# Substitutions in an antibody Fv directed at a cupin domain-containing protein

The starting design is an antibody Fv whose heavy and light chains both rest on the target, a cupin domain-containing protein. All structures and outcomes described here are unverified predictions from a structural model, not measurements.

Target sequence: MQIISGRSGAPSITATGTFTGQVFQDPVLGGRDDVKINTVIFTPCSRTYWHHHENGQLLQVFRGKGFVCGADGVPRVIAEGDTVWIEPGERHWHGGTAETLLGHTAITLGGTEWLEEVSEEEHAEAARVNGLAGDTAVSSPASSPAGA

Starting design: VH: QVQLQQSDAELVKPGASVKISCKASGYTLRTNVFHWVKQKPEQGLEWIGYIDIRSGRTKYNEKFKGKATLTADKSSSTAYMQLNSLTSEDSAVYFCKMYLGLYWGQGTTLTVSS VL: DIVMTQSQKFMSTSLGNRVSVTCKASQNVGDNLAWFQQKPGQSPKTLIYSNSLRASGVPDRFTGSGSGTDFTLTINNVQSEDLAEYFCQQGFINPHTFGGGTKLEIK

In silico complex, binder last:
């Protein structure tokens, strides 16, 4: 049994490379092959690339509102108090809405394979299909992927 | 466990096209992301691209756009790669792989000869 | 594109020795690094994925280490069946590029 202090004083990490926009991580549990636990904060519009985890991932939302999109390609809103189970090998992405940050714990099981960036168009579509006011701030996201 | 079975070796003439298959059998995970890899004799490996056979989404190495076309048949868990306008530079062994590279096909040898 | 460099194309060793195969990425790839073994006439076999995770059935004398841009595959107690070529691949940013390979010869 391990008890991990929530007040370790370790600096937060800026997530890079496979994230769009500003995303911050606080490691909670690492140095294991079977499980990694991070606290993750997505700023508005920020998000992961598409990816999948060898043995699945659990997300527990503790703050704000965001999107998750799994293998069915249907983006869904997640909000404070929600728990998301992502199946082993399930291609997915998650991030904040255009108006809100998203804070969640991520419990990642096994290895990760990163895929393509989630475009501005895909992110805007997530807002539209969920009836969010993001449509009023219509963007023409032909922009290239930002290097993270 | 998952097994990836690729189609047989091909001998073709320059200018022709060929379609290589990769069929997954056994337990498949919820995503069916198939990667394709080229290996020329006595040379290294090149990533061609992938297809998610569930959605039909593809991503290509820019070097292979126009050369390779990735398609799939979801109902048979089979990925396909078509190679067009063949030249001697396309002579290679082509592999499919999936699931973080834990499963590799046996390879398909393509020989382009006049 | 991320360039993956395996600076040693050939290595020679004796049974029981330790060898280290190196791989350098032109930019940070985190832990998105895999190692493959390829014996003559065979398809590649995954040894290590996600930098340090050993694939099922791979002997524990194979270990992956490093991070970011510098990665090492260590083979302890080299056996005769380890005669092969070893490749790294980054799975971080498309295209998922490979290293040029390192051929291990056993005296």
């Amino acid at each position: 049994m391990q008890i991990i202090s929530g007040r370790s004083g370790a600096p937060s990490i800026t997530a890079t490379g496979t994230f769009t926009g500003q995303v911050f991580q606080d490691p909670v549990l690492g140095g294991r092959d079977d499980v990694k636990i991070n606290t993750v904060i997505f700023t508005p519009c920020s998000r992961t690339y598409w990816h999948h985890h060898e043995n699945g991932q659990l997300l527990q939302v503790f703050r704000g509102k965001g999107f998750v999109c799994g293998a069915d390609g249907v983006p869904r809103v997640i909000a404070e108090g929600d728990t998301v189970w992502i199946e082993p090998g399930e291609r997915h992405w998650h991030g904040g809405t255009a108006e809100t940050l998203l804070g969640h714990t991520a419990i990642t099981l096994g290895g990760t394979e990163w895929l393509e960036e989630v475009s501005e168009e895909e992110h805007a579509e997530a807002a539209r299909v969920n009836g969010l006011a993001g449509d009023t701030a219509v963007s023409s996201p032909a922009s290239s992927p930002a290097g993270a | 466990q998952v097994q990836l079975q690729q189609s047989d070796a091909e001998l073709v003439k320059p200018g022709a096209s060929v379609k290589i298959s990769c069929k997954a059998s056994g337990y498949t995970l919820r995503t069916n992301v198939f990667h394709w890899v080229k290996q020329k004799p006595e040379q290294g490996l090149e990533w061609i691209g992938y297809i998610d056979i569930r959605s039909g989404r593809t991503k290509y190495n820019e070097k292979f756009k126009g050369k390779a076309t990735l398609t799939a048949d979801k109902s048979s868990s089979t990925a396909y790669m078509q190679l067009n306008s063949l030249t001697s530079e396309d002579s290679a062994v082509y592999f499919c792989k999936m699931y973080l590279g834990l499963y590799w096909g046996q390879g398909t040898t393509l020989t382009v000869s006049s | 594109d991320i360039v993956m460099t395996q600076s040693q194309k050939f290595m020679s060793t004796s049974l029981g020795n330790r060898v280290s195969v190196t791989c350098k990425a032109s930019q940070n790839v985190g832990d998105n690094l895999a190692w493959f073994q390829q014996k003559p006439g065979q398809s590649p076999k995954t040894l290590i994925y996600s930098n340090s995770l050993r694939a099922s059935g791979v002997p524990d004398r194979f270990t992956g280490s490093g991070s970011g841009t510098d990665f090492t595959l260590t083979i302890n107690n080299v056996q005769s069946e380890d005669l092969a070529e070893y490749f790294c691949q980054q799975g971080f940013i498309n295209p998922h590029t490979f290293g040029g390979g390192t051929k291990l010869e056993i005296k």

Residues are numbered sequentially along each chain, not by an antibody scheme. The heavy chain covers the target's strand from Glu113 to Glu116 and its loop from Glu87 to Arg91. The light chain reaches the target's Gly17, Asp33, Lys36 and Trp114, and both chains meet its Glu54. Each mutant is compared with the parent sequence, meaning the best design up to that point.

## 1. Heavy-chain Leu100 and light-chain Tyr49

This mutant has aspartate in place of heavy-chain Leu100 and histidine in place of light-chain Tyr49. The leucine, in CDR-H3, lies against the target's His52, Glu54 and Gly111 to Glu113, while the framework tyrosine hydrogen-bonds to Glu54.

The predicted outcome is a large loss of affinity, and the parent is kept. The model finds no reliable placement for the mutant. A carboxylate between two target glutamates is probably unfavorable, but the histidine may share the blame.

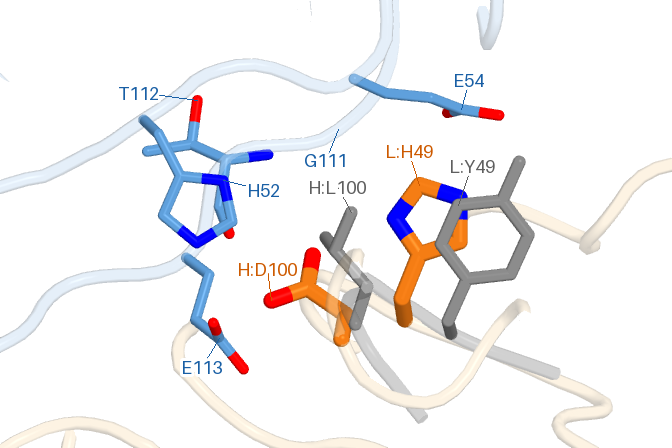
Heavy-chain Leu100 to aspartate and light-chain Tyr49 to histidine near the target's His52, Glu54 and Glu113, with old side chains gray, new ones orange and target residues blue. Only one of the repeated predictions is pictured each time, with dashes for its possible hydrogen bonds; the text counts only contacts that most of the models share.

## 2. Heavy-chain Arg30

Phenylalanine is introduced in place of heavy-chain Arg30, which rests against the target's Glu87 and Glu90 from CDR-H1.

The modelled complex forms more readily, and this mutant becomes the parent. The ring touches the same glutamates. Elsewhere, light-chain His96 gains a hydrogen bond to the target's Trp114 backbone, and heavy-chain Thr31 eases away from Gly89. The arginine made no salt bridge, so a flat ring may simply cover this loop better.

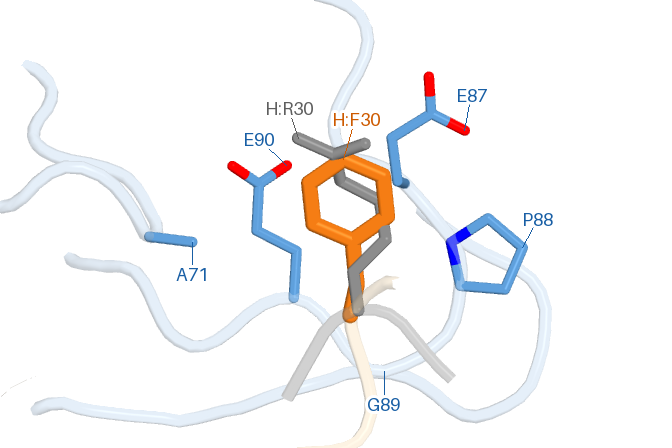
Heavy-chain Arg30 to phenylalanine, beside the target's Glu87 to Glu90.

## 3. Heavy-chain Phe30

Tyrosine is tried in place of heavy-chain Phe30, the ring lying on the target's Glu87 and Glu90.

Predicted binding barely moves, so phenylalanine stays. Tyrosine keeps both contacts and reaches the target's Ala71, but its hydroxyl finds no hydrogen-bond partner on the target. The ring appears to be what matters.

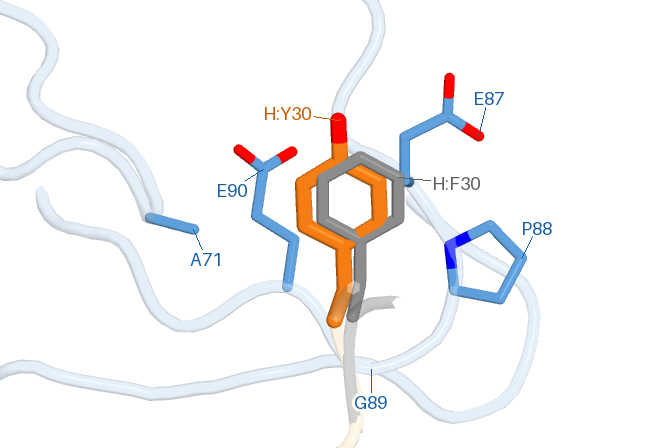
Heavy-chain Phe30 to tyrosine, with the target's Ala71, Glu87 and Glu90.

## 4. Light-chain Leu53

This mutant carries tyrosine in place of light-chain Leu53, a CDR-L2 residue touching the target's Asp33 and Gly110.

The substitution is expected to leave the Fv a weaker binder, and it is dropped. Tyrosine adds contact with the target's Gly111, but heavy-chain Phe30 leaves Glu90, Leu100 leaves His52, and Tyr50 loses its hydrogen bond to the Glu116 backbone. The bulky ring may disturb how the heavy chain sits.

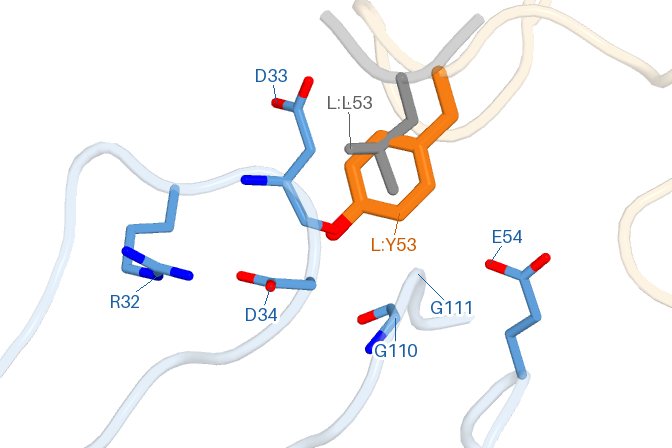
Light-chain Leu53 to tyrosine, near the target's Asp33, Gly110 and Gly111.

## 5. Heavy-chain Thr31 and light-chain Leu53

Isoleucine stands in place of heavy-chain Thr31, which grazes the target's Gly89, and lysine in place of light-chain Leu53, which touches Asp33 and Gly110.

In the model this mutant looks like an improvement, and both substitutions are carried forward. Isoleucine only brushes the target's Pro88 and Gly89, while lysine keeps Asp33 and forms a salt bridge with Glu54. In the heavy chain, Arg54 reaches the target's Asp72, Ser55 hydrogen-bonds to Arg91 and Lys97 pairs with Glu113. A positive charge plausibly suits this acidic patch, although neither substitution is tested alone.

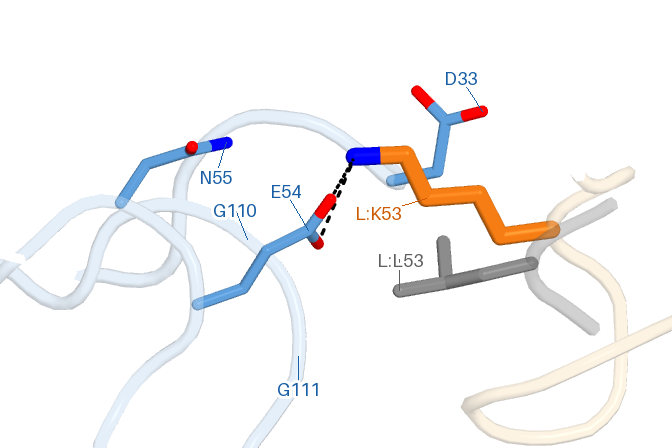
Light-chain Leu53 to lysine, with the target's Asp33, Glu54 and Gly110.

## 6. Heavy-chain Asp52

Serine is put in place of heavy-chain Asp52, the CDR-H2 residue forming a salt bridge with the target's Arg91.

The prediction is a large loss of affinity, and aspartate is retained. No dependable complex emerges. Serine is shorter and uncharged, so the likely cause is loss of the ion pair.

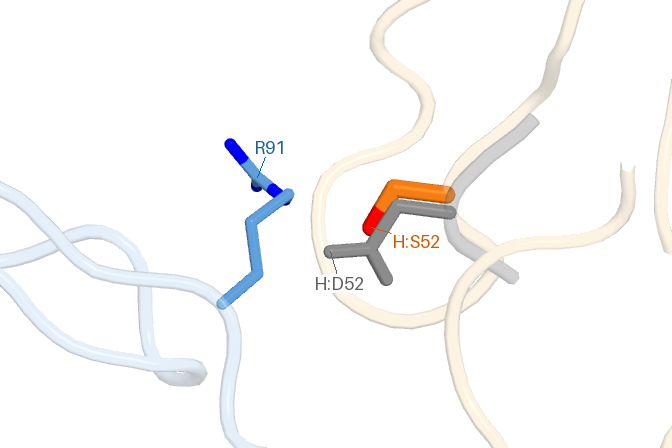
Heavy-chain Asp52 to serine, laid onto the parent's pose beside the target's Arg91.

## 7. Heavy-chain Ser55 and light-chain Gly91

This mutant has glutamate in place of heavy-chain Ser55 and aspartate in place of light-chain Gly91. The serine hydrogen-bonds to the target's Arg91, and the glycine, in CDR-L3, makes a backbone-to-backbone hydrogen bond with Trp114.

The complex is predicted to form about as readily, and the parent stands. Glutamate forms a salt bridge with the target's Arg91. Aspartate keeps the backbone bond but brings a like charge close to the target's Glu113, and light-chain Lys53 loses its salt bridge. Gains and costs may cancel.

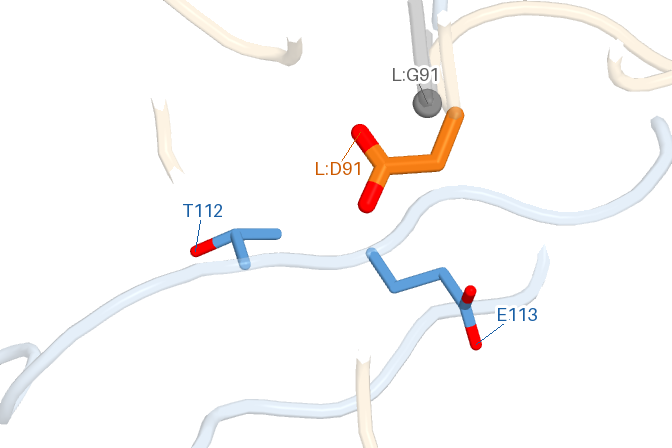
Light-chain Gly91 to aspartate, next to the target's Thr112 and Glu113.

## 8. Heavy-chain Leu100 and light-chain Lys53

Threonine goes in place of heavy-chain Leu100, which fits among the target's His52, Glu54 and Gly111 to Glu113. Arginine goes in place of light-chain Lys53, which touches Asp33 and pairs with Glu54.

Together they push predicted binding downward, and neither is kept. The Fv shifts on the target, with threonine only skimming His52, Glu54 and Gly89. Arginine hydrogen-bonds to the Asp33 backbone but does not pair with Glu54, and heavy-chain Lys97 loses its salt bridge. Threonine may be too small for the leucine's site, though either substitution could be responsible.

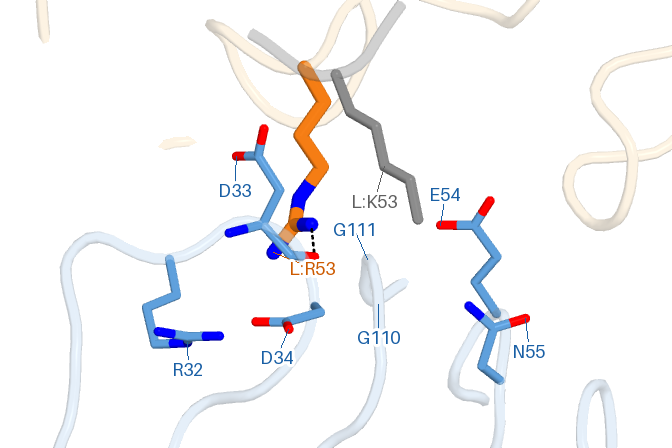
Light-chain Lys53 to arginine, near the target's Asp33, Glu54 and Gly111.

## 9. Light-chain Tyr49

Phenylalanine is tested in place of light-chain Tyr49, which both lies against the target's Glu54 and hydrogen-bonds to it.

Removing the hydroxyl is expected to leave a weaker binder, so tyrosine remains. The ring still touches Glu54, but the hydrogen bond is gone. With no other contact changing, that bond is the probable explanation.

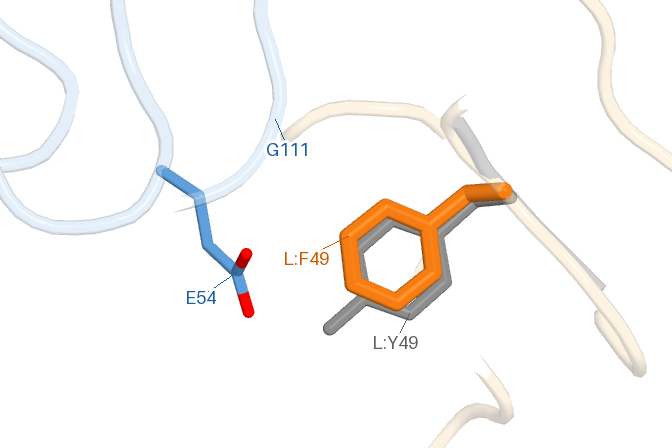
Light-chain Tyr49 to phenylalanine, with the target's Glu54 and Gly111.

## 10. Light-chain Ile93

This mutant has phenylalanine in place of light-chain Ile93, a CDR-L3 residue resting on the target's Gly17.

The computed result looks like a step backward, and isoleucine is kept. Phenylalanine touches the same glycine and nothing new, so the contacts do not explain the loss.

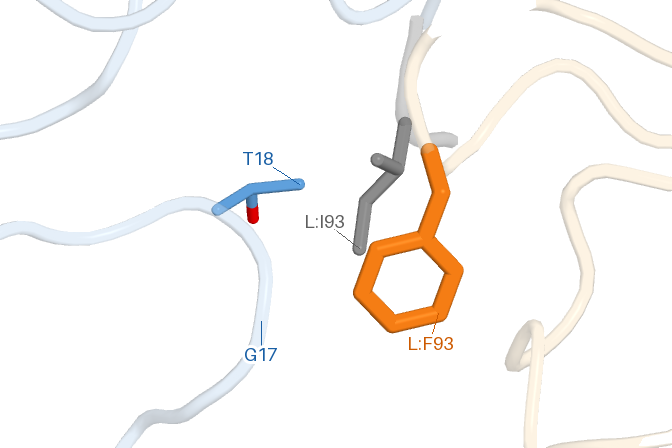
Light-chain Ile93 to phenylalanine, beside the target's Gly17 and Thr18.

## 11. Heavy-chain Asp52

Asparagine is introduced in place of heavy-chain Asp52, the salt-bridge partner of the target's Arg91.

The predicted outcome is a large loss of affinity, leaving the parent unchanged. As with serine, the model cannot place the Fv reliably. Asparagine nearly matches aspartate in shape, which points to the negative charge as the essential feature.

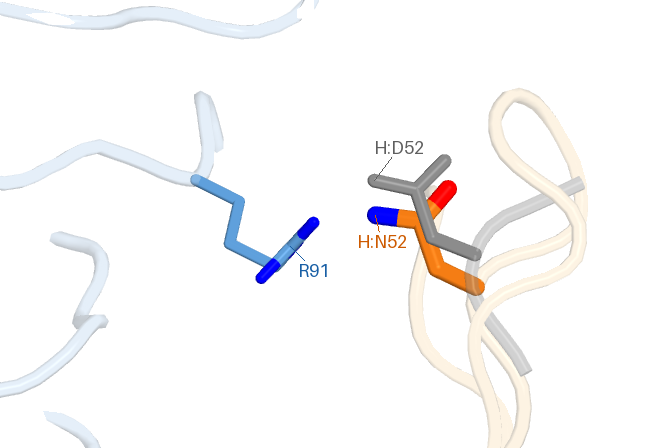
Heavy-chain Asp52 to asparagine, with the target's Arg91.

## 12. Heavy-chain Tyr50 and light-chain Asn32

Tryptophan stands in place of heavy-chain Tyr50, which covers the target's Leu115 and Glu116 and hydrogen-bonds to the latter. Phenylalanine stands in place of light-chain Asn32, now only lightly touching Thr112 and Trp114.

The modelled complex forms about as readily, and neither substitution is adopted. Tryptophan keeps the packing without the hydrogen bond, while phenylalanine sits more firmly on the target's Thr112 and Trp114. Light-chain Asn94 gains a hydrogen bond to the Leu115 backbone, but heavy-chain Arg54, Ser55 and Lys59 lose contacts. Added packing may offset these losses.

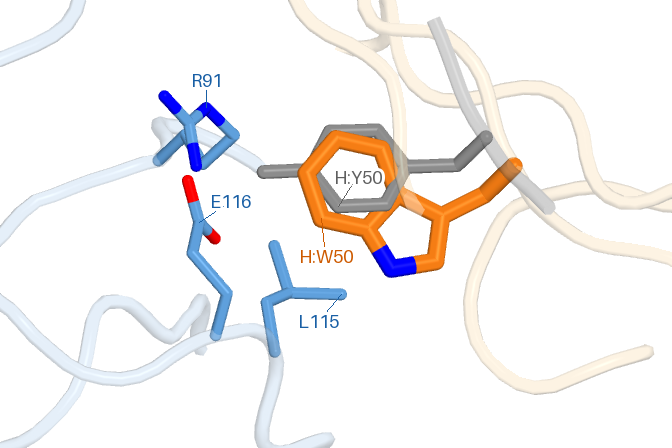
Heavy-chain Tyr50 to tryptophan, near the target's Arg91, Leu115 and Glu116.

## 13. Light-chain Asp31 and Asn94

This mutant has asparagine in place of light-chain Asp31, which forms a salt bridge with the target's Lys36, and glycine in place of light-chain Asn94, which touches Leu115.

Predicted binding moves neither up nor down appreciably, and the parent is retained. The new asparagine has no stable target contact, and glycine scarcely reaches Leu115. The Lys36 salt bridge therefore seems dispensable, unless the glycine compensates for its loss.

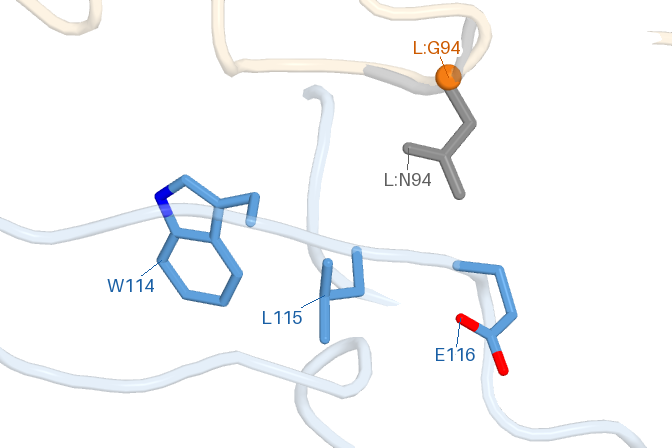
Light-chain Asn94 to glycine, with the target's Trp114 to Glu116.

## 14. Light-chain Gly91

Methionine is tried in place of light-chain Gly91, whose backbone hydrogen-bonds to that of the target's Trp114.

The substitution is expected to leave an about equally good binder, so glycine stays. Methionine preserves the bond and lies against the target's Glu113. Heavy-chain Leu100 gains a backbone hydrogen bond to Glu113, while Tyr50 loses packing on Glu116. As with aspartate, the main chain appears to supply the useful contact.

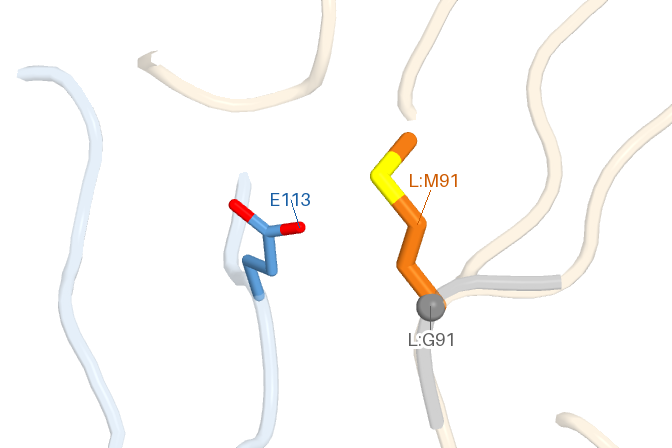
Light-chain Gly91 to methionine, beside the target's Glu113.

## 15. Light-chain Asn94

Leucine is put in place of light-chain Asn94, which rests on the target's Leu115 from CDR-L3.

In the model this looks like an improvement, and the mutant becomes the parent. Leucine covers both Leu115 and Glu116 of the target. Heavy-chain Arg57 gains contact with Arg91, although Lys97 loses its salt bridge to Glu113. Since glycine is tolerated here in a double mutant, asparagine probably contributes little, whereas leucine adds nonpolar packing along the strand.

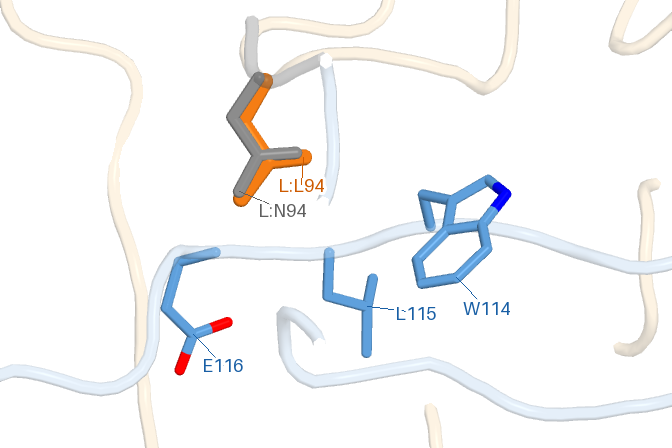
Light-chain Asn94 to leucine, with the target's Trp114, Leu115 and Glu116.

## The final design and what the target favors

The best design overall is mutant 15, which carries heavy-chain Phe30 and Ile31 with light-chain Lys53 and Leu94. It is predicted to bind far better than the starting design, with a confidently modelled interface.

Final design: VH: QVQLQQSDAELVKPGASVKISCKASGYTLFINVFHWVKQKPEQGLEWIGYIDIRSGRTKYNEKFKGKATLTADKSSSTAYMQLNSLTSEDSAVYFCKMYLGLYWGQGTTLTVSS VL: DIVMTQSQKFMSTSLGNRVSVTCKASQNVGDNLAWFQQKPGQSPKTLIYSNSKRASGVPDRFTGSGSGTDFTLTINNVQSEDLAEYFCQQGFILPHTFGGGTKLEIK

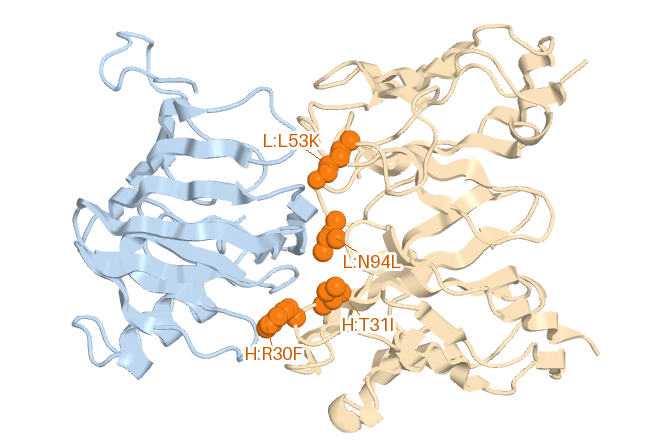
The whole final complex, with the target pale blue, the binder pale orange and side chains that differ from the start as orange spheres.

The predictions most clearly favor a negative charge at heavy-chain position 52, facing the target's Arg91, and a tyrosine hydroxyl at light-chain position 49, facing Glu54. They also favor an aromatic ring at heavy-chain position 30 over the Glu87 loop, and leucine at light-chain position 94 over Leu115 and Glu116. Leucine at heavy-chain position 100 and lysine at light-chain position 53 appear well suited to the region around Glu54, although that evidence comes from paired substitutions.

Light-chain position 91 binds the target's Trp114 through its backbone and tolerates different side chains in the model. The predictions argue against neutralizing heavy-chain Asp52, removing the hydroxyl of light-chain Tyr49, or placing tyrosine at light-chain position 53 or phenylalanine at 93. Less certainly, they disfavor small polar or acidic residues in place of heavy-chain Leu100.